# Antibody variants against a MarR-type protein

The target is an HTH marR-type domain-containing protein from Actinomycetota.

Target sequence: MPVPTTAAEVDETTRLYLAVGRLSRILRRSGSPGLGQGSISALATLVYNGPMRLGDLANREGVAPPTLSRIVAALVESGYVLREADPQDGRASLVKATPEGERVISGVRSTRMHELQNRLARLTEEQRAALAAAVPALEELVAEDI

Starting antibody Fv, with heavy (HC) and light (LC) chains each numbered sequentially: VH: QVQLQESGPGLVKPSETLSLTCTVSGFSVKIWHLHWVRQAPGKGLEWLGVITTAGSTNYNTPFTSRLTISVDTSKNQFSLKLSSVTAADTAVYYCARQENMGFAHWGQGTLVTVSS VL: EIVLTQSPDFQSVTPKEKVTITCRASQSVLDNLHWYQQKPDQSPKLLIKHATTLQSGIPSRFSGSGSGTDFTLTINSLEAEDAATYYCQQGFGFIFTFGQGTKLEIK

Every structure and effect on binding described here comes from computation rather than experiment.

## 1. HC T52V and LC H50D

HC Thr52 in CDR-H2 hydrogen-bonds to target Glu102, and LC His50 in CDR-L2 grazes target Arg60. Is the predicted effect of these swaps on affinity positive, negative or null?

Negative, so the starting antibody remains the template, the best design so far. No reliable complex emerges. Valine lacks the hydroxyl that bonds to the glutamate, but either swap could be responsible.

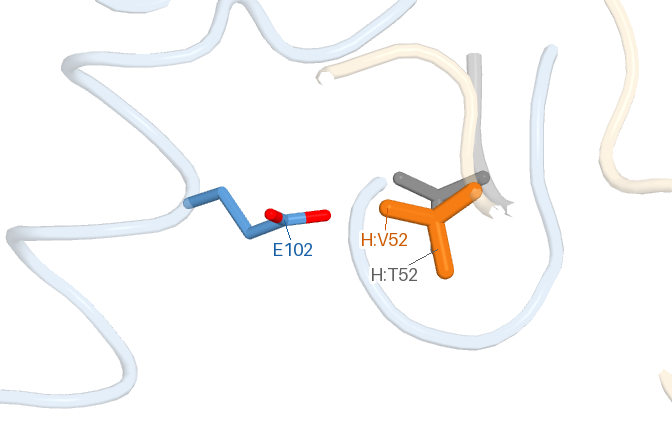
HC T52V overlaid on the earlier pose near target Glu102, with the old side chain gray, the new orange and the target blue. In every panel, a dashed line is a polar contact in that particular model; the text goes by what most predictions agree on, which may be fewer bonds.

## 2. HC T53S

HC Thr53 in CDR-H2 brushes target Pro51, Lys96 and Ala97. Does serine give better predicted affinity than the template has?

Yes, far better, and this becomes the template. HC Ser53 makes a backbone hydrogen bond to target Lys96. Shedding a methyl group probably lets the loop settle against that strand.

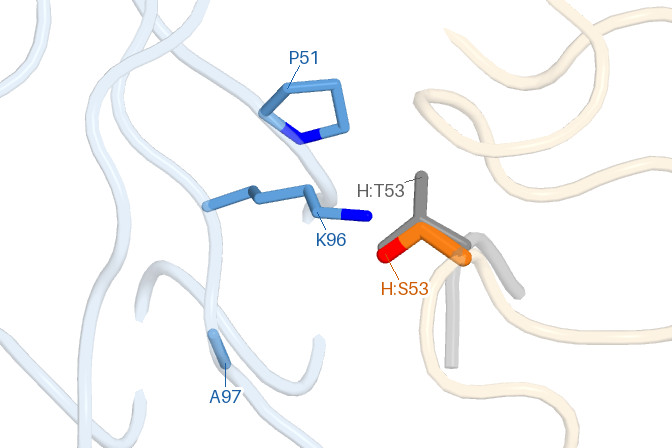
HC T53S beside target Pro51, Lys96 and Ala97.

## 3. LC G93R and LC F94L

In CDR-L3, LC Gly93 has no lasting contact, while LC Phe94 rests on target Tyr48. Are these swaps likely to reinforce the interaction?

Yes, reinforcement is predicted, and both carry forward. LC Leu94 keeps the tyrosine contact, and LC Arg93 lies against target Tyr48 and Arg109. Added packing may outweigh repulsion between the arginines, though neither swap is tested alone.

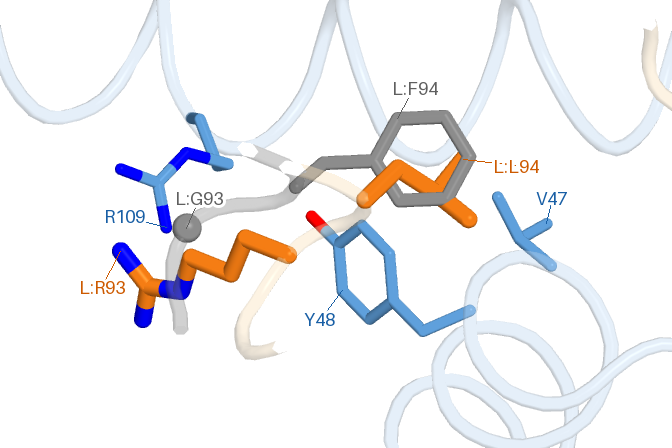
LC G93R and F94L with target Val47, Tyr48 and Arg109.

## 4. HC F27Y and HC N100D

HC Phe27 in CDR-H1 skims target Gln88, and HC Asn100 in CDR-H3 skims target Tyr48, Asn49 and Met52. Does this variant show enhanced computed affinity over the template?

No, it is greatly diminished. HC Tyr27 meets target Pro87, HC Asp100 makes only faint contact, and HC Ile31 leaves target Pro51. An unpaired charge or a shifted CDR-H1 could be the cost.

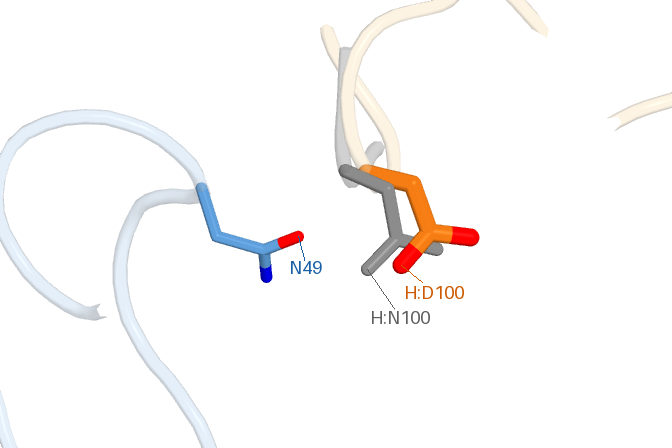
HC N100D near target Asn49, with the old binder overlaid on the new pose.

## 5. HC K30S

HC Lys30 in CDR-H1 hydrogen-bonds through its backbone to target Lys96. Is the modelled effect of serine on affinity positive, negative or null?

Essentially null, and the template stays. The bond persists with serine, which probably explains why the side chain matters little.

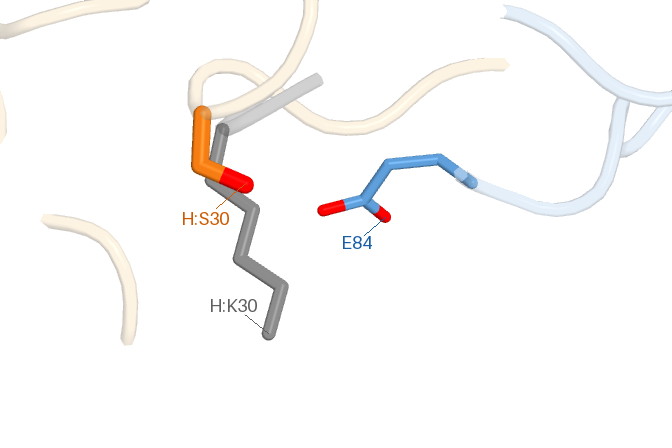
HC K30S with target Glu84.

## 6. HC I31T and HC M101Y

HC Ile31 in CDR-H1 sits against target Pro51, and HC Met101 in CDR-H3 against target Asn49. Do these swaps give better expected affinity than the template has?

No, far poorer. HC Thr31 hydrogen-bonds to target Glu84, while HC Tyr101 contacts target Tyr48 and Asn49, with a backbone bond to the latter. However, HC positions 31 and 32 both lose their packing against target Pro51, a nonpolar contact the new bonds may not replace.

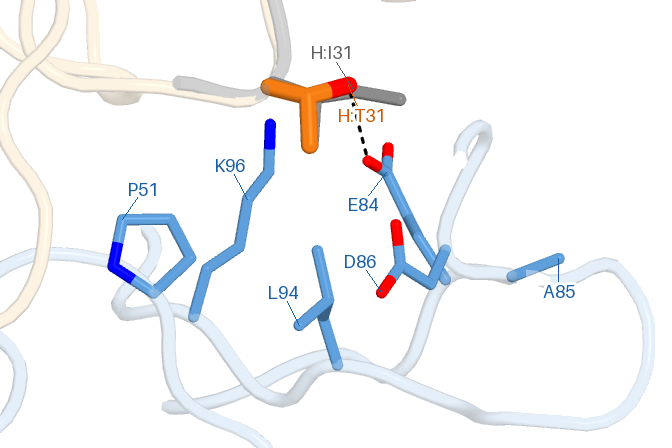
HC I31T among target Pro51, Glu84, Leu94 and Lys96.

## 7. HC N100Y and HC M101Q

In CDR-H3, HC Asn100 lightly touches target Tyr48, Asn49 and Met52, and HC Met101 leans on target Asn49. Is this pair likely to reinforce the interaction?

Yes, binding is predicted to strengthen, and both swaps join the template. HC Tyr100 packs against target Met52, and HC Gln101 hydrogen-bonds to target Asn49. A ring suits methionine and an amide suits asparagine, so either may contribute.

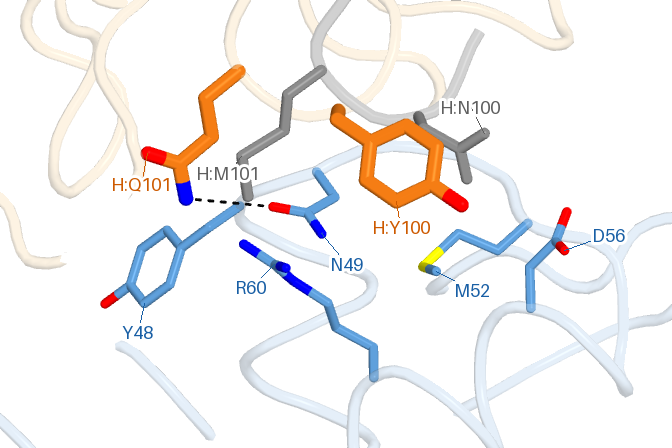
HC N100Y and M101Q with target Tyr48, Asn49 and Met52.

## 8. HC T52V and HC A54L

In CDR-H2, HC Thr52 bonds to target Glu102, and HC Ala54 nestles against target Pro99 and Glu102. Does this variant show enhanced predicted affinity?

No, it is sharply diminished. Valine cannot make the hydrogen bond, leucine finds no stable contact, and HC Ser53 loses its bond to target Lys96, although HC Ile31 gains contact with target Glu84. Lost polarity, added bulk or both probably unseat the loop.

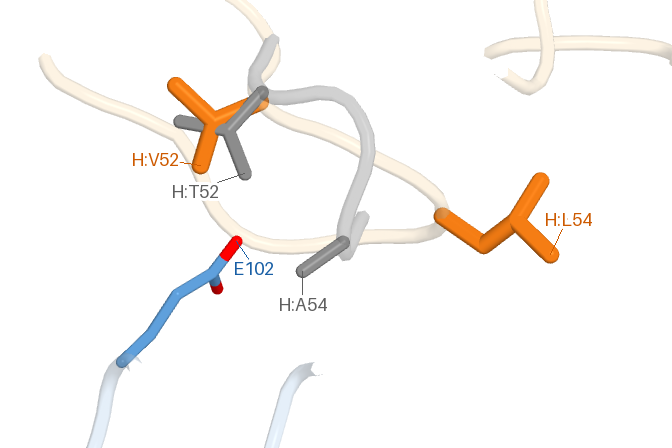
HC A54L and T52V near target Glu102, with the old binder overlaid on the new pose.

## 9. LC R93K

LC Arg93 in CDR-L3 lies along target Tyr48 and Arg109. Is the computed effect of lysine on affinity positive, negative or null?

About null, so arginine stays. Lysine keeps both contacts and the same charge, suggesting that either long side chain serves. HC Gly26 loses its backbone bond to target Gln88 at little apparent cost.

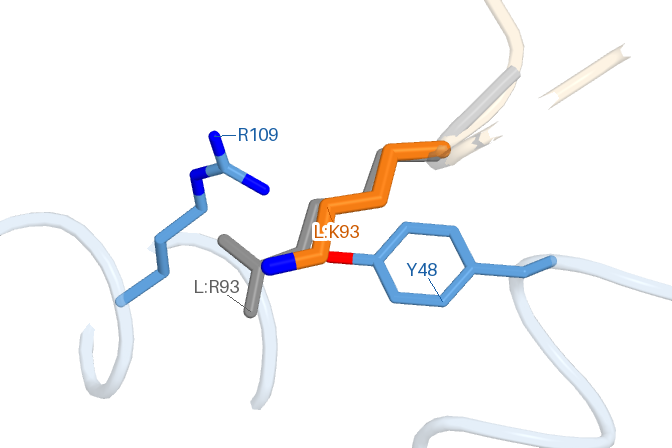
LC R93K beside target Tyr48 and Arg109.

## 10. HC Y100S and LC Q27N

HC Tyr100 in CDR-H3 rests on target Met52, and LC Gln27 in CDR-L1 just reaches target Glu139. Do these swaps give better predicted affinity?

No, about equal, and the template stands. HC Ser100 only grazes target Tyr48 and Asn49, and LC Asn27 makes no consistent contact. The ring seems dispensable, hinting that HC Gln101 matters more in design 7.

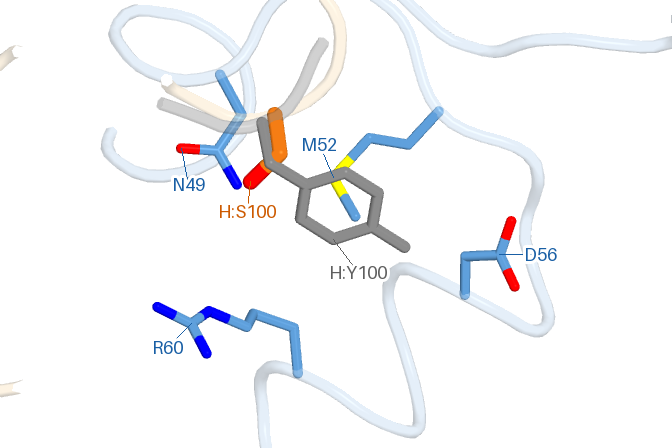
HC Y100S with target Asn49, Met52, Asp56 and Arg60.

## 11. HC S53Y and LC L94K

HC Ser53 in CDR-H2 has a backbone bond to target Lys96, and LC Leu94 in CDR-L3 contacts target Tyr48. Are these swaps likely to reinforce the interaction?

No, they are predicted to undermine it severely. Without a dependable complex, contacts cannot explain why. Tyrosine may crowd a site where even threonine seems too large, and lysine brings charge to a nonpolar contact.

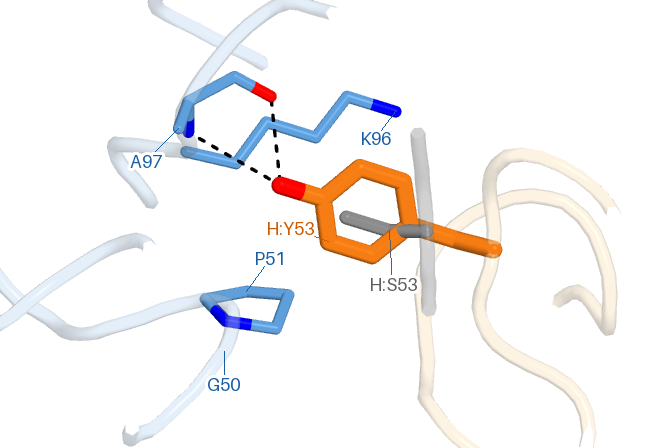
HC S53Y with target Gly50, Pro51, Lys96 and Ala97.

## 12. HC I31L

HC Ile31 in CDR-H1 packs against target Pro51. Does the leucine variant show enhanced modelled affinity?

No, it is comparable, and isoleucine stays. HC Leu31 moves to target Glu84 and Asp86, HC Ser28 bonds to that aspartate, and HC Lys30 forms a salt bridge with that glutamate. These gains appear to offset lost contacts with target Pro51 and Gln88.

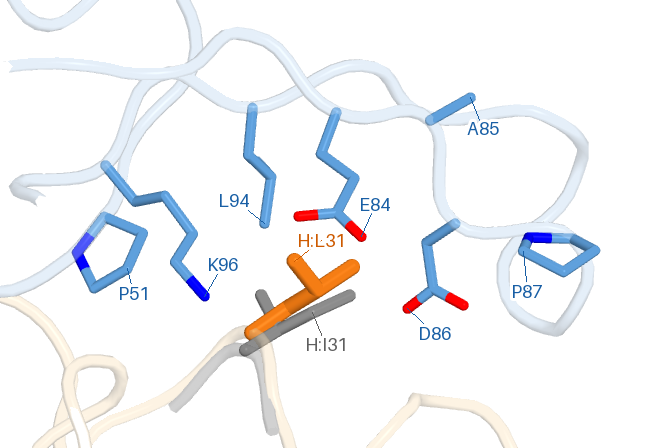
HC I31L among target Pro51, Glu84, Asp86 and Pro87.

## 13. HC E99D and LC R93L

HC Glu99 in CDR-H3 brushes target Asn49, and LC Arg93 contacts target Tyr48 and Arg109. Is the expected effect of these swaps on affinity positive, negative or null?

Negative. HC Asp99 has no stable contact, and LC Leu93 keeps only the tyrosine. Bonds to target Arg60 and Gln88 disappear, while CDR-H1 gains others to target Glu84 and Asp86. Lost contacts may outweigh the relief from charge repulsion, but the swaps cannot be separated.

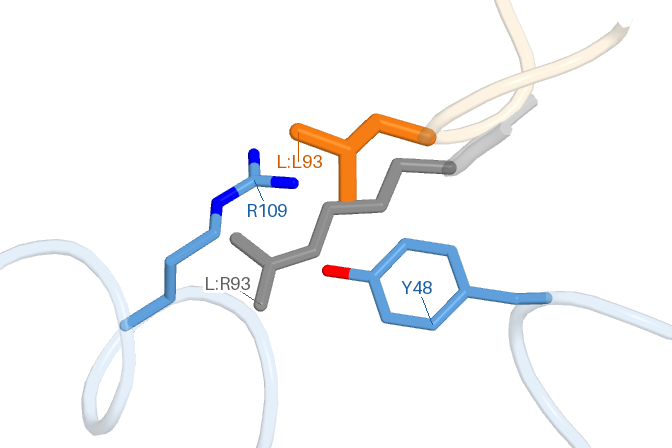
LC R93L beside target Tyr48 and Arg109.

## 14. HC A54H and LC L94F

HC Ala54 fits against target Pro99 and Glu102, and LC Leu94 against target Tyr48. Do these swaps give better predicted affinity than the template has?

No, far poorer. HC His54 adds contact with target Thr98 and bonds to the backbone of target Ala97, while LC Phe94 adds target Val47. Yet HC Thr52 and Ser53 lose their hydrogen bonds, and CDR-H1 contacts shift. Histidine plausibly displaces CDR-H2, though phenylalanine may share the blame.

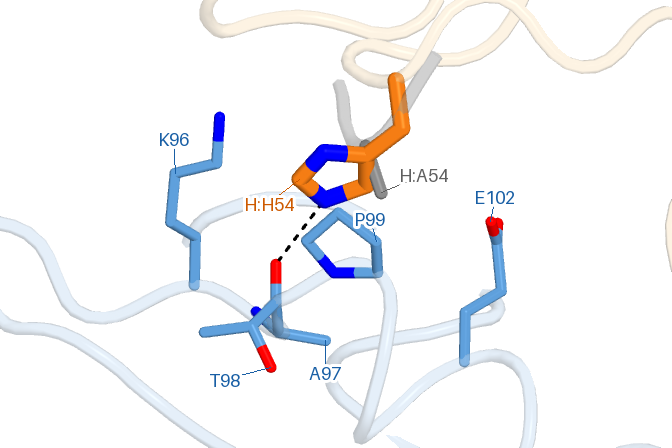
HC A54H with target Lys96, Ala97, Thr98, Pro99 and Glu102.

## What the predictions favor

Design 7 is the best overall, with far better predicted binding than the start. It carries HC T53S, N100Y and M101Q, plus LC G93R and F94L.

Its sequence: VH: QVQLQESGPGLVKPSETLSLTCTVSGFSVKIWHLHWVRQAPGKGLEWLGVITSAGSTNYNTPFTSRLTISVDTSKNQFSLKLSSVTAADTAVYYCARQEYQGFAHWGQGTLVTVSS VL: EIVLTQSPDFQSVTPKEKVTITCRASQSVLDNLHWYQQKPDQSPKLLIKHATTLQSGIPSRFSGSGSGTDFTLTINSLEAEDAATYYCQQGFRLIFTFGQGTKLEIK

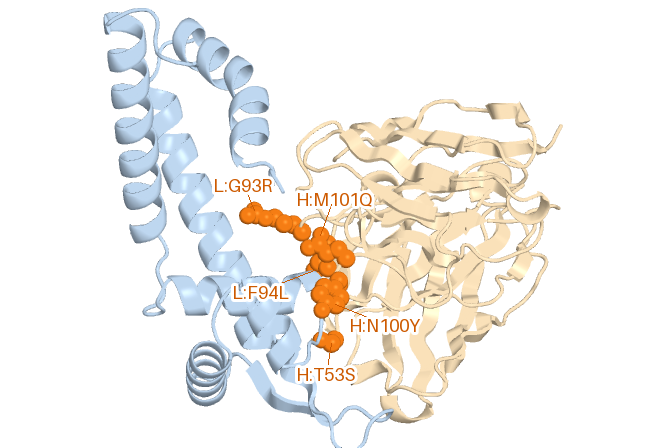
The final complex, with the target pale blue, the binder pale orange and side chains that differ from the start as orange spheres.

The predictions most clearly favor a compact CDR-H2. Hydroxyls on HC Thr52 and Ser56 bond to target Glu102, small HC Ser53 sits by target Lys96, and HC Ala54 fits against the helix at target Pro99.

Around target residues 47 to 52, they favor nonpolar packing from HC Ile31, HC Trp32 and LC Leu94, with hydrogen bonds from HC His33, Gln98 and Gln101. A long arginine or lysine at LC 93 reaches target Arg109, while LC Asp31 and Asn32 give target Arg60 polar partners.

HC 30 and 100 tolerate serine, and HC 31 tolerates leucine. Judging from paired swaps, the changes to avoid are bulk at HC 53 or 54, loss of the HC 52 hydroxyl, and the combinations in designs 4, 6 and 13. Extra contacts do not improve predicted binding here when they come at the cost of the CDR-H2 hydrogen bonds.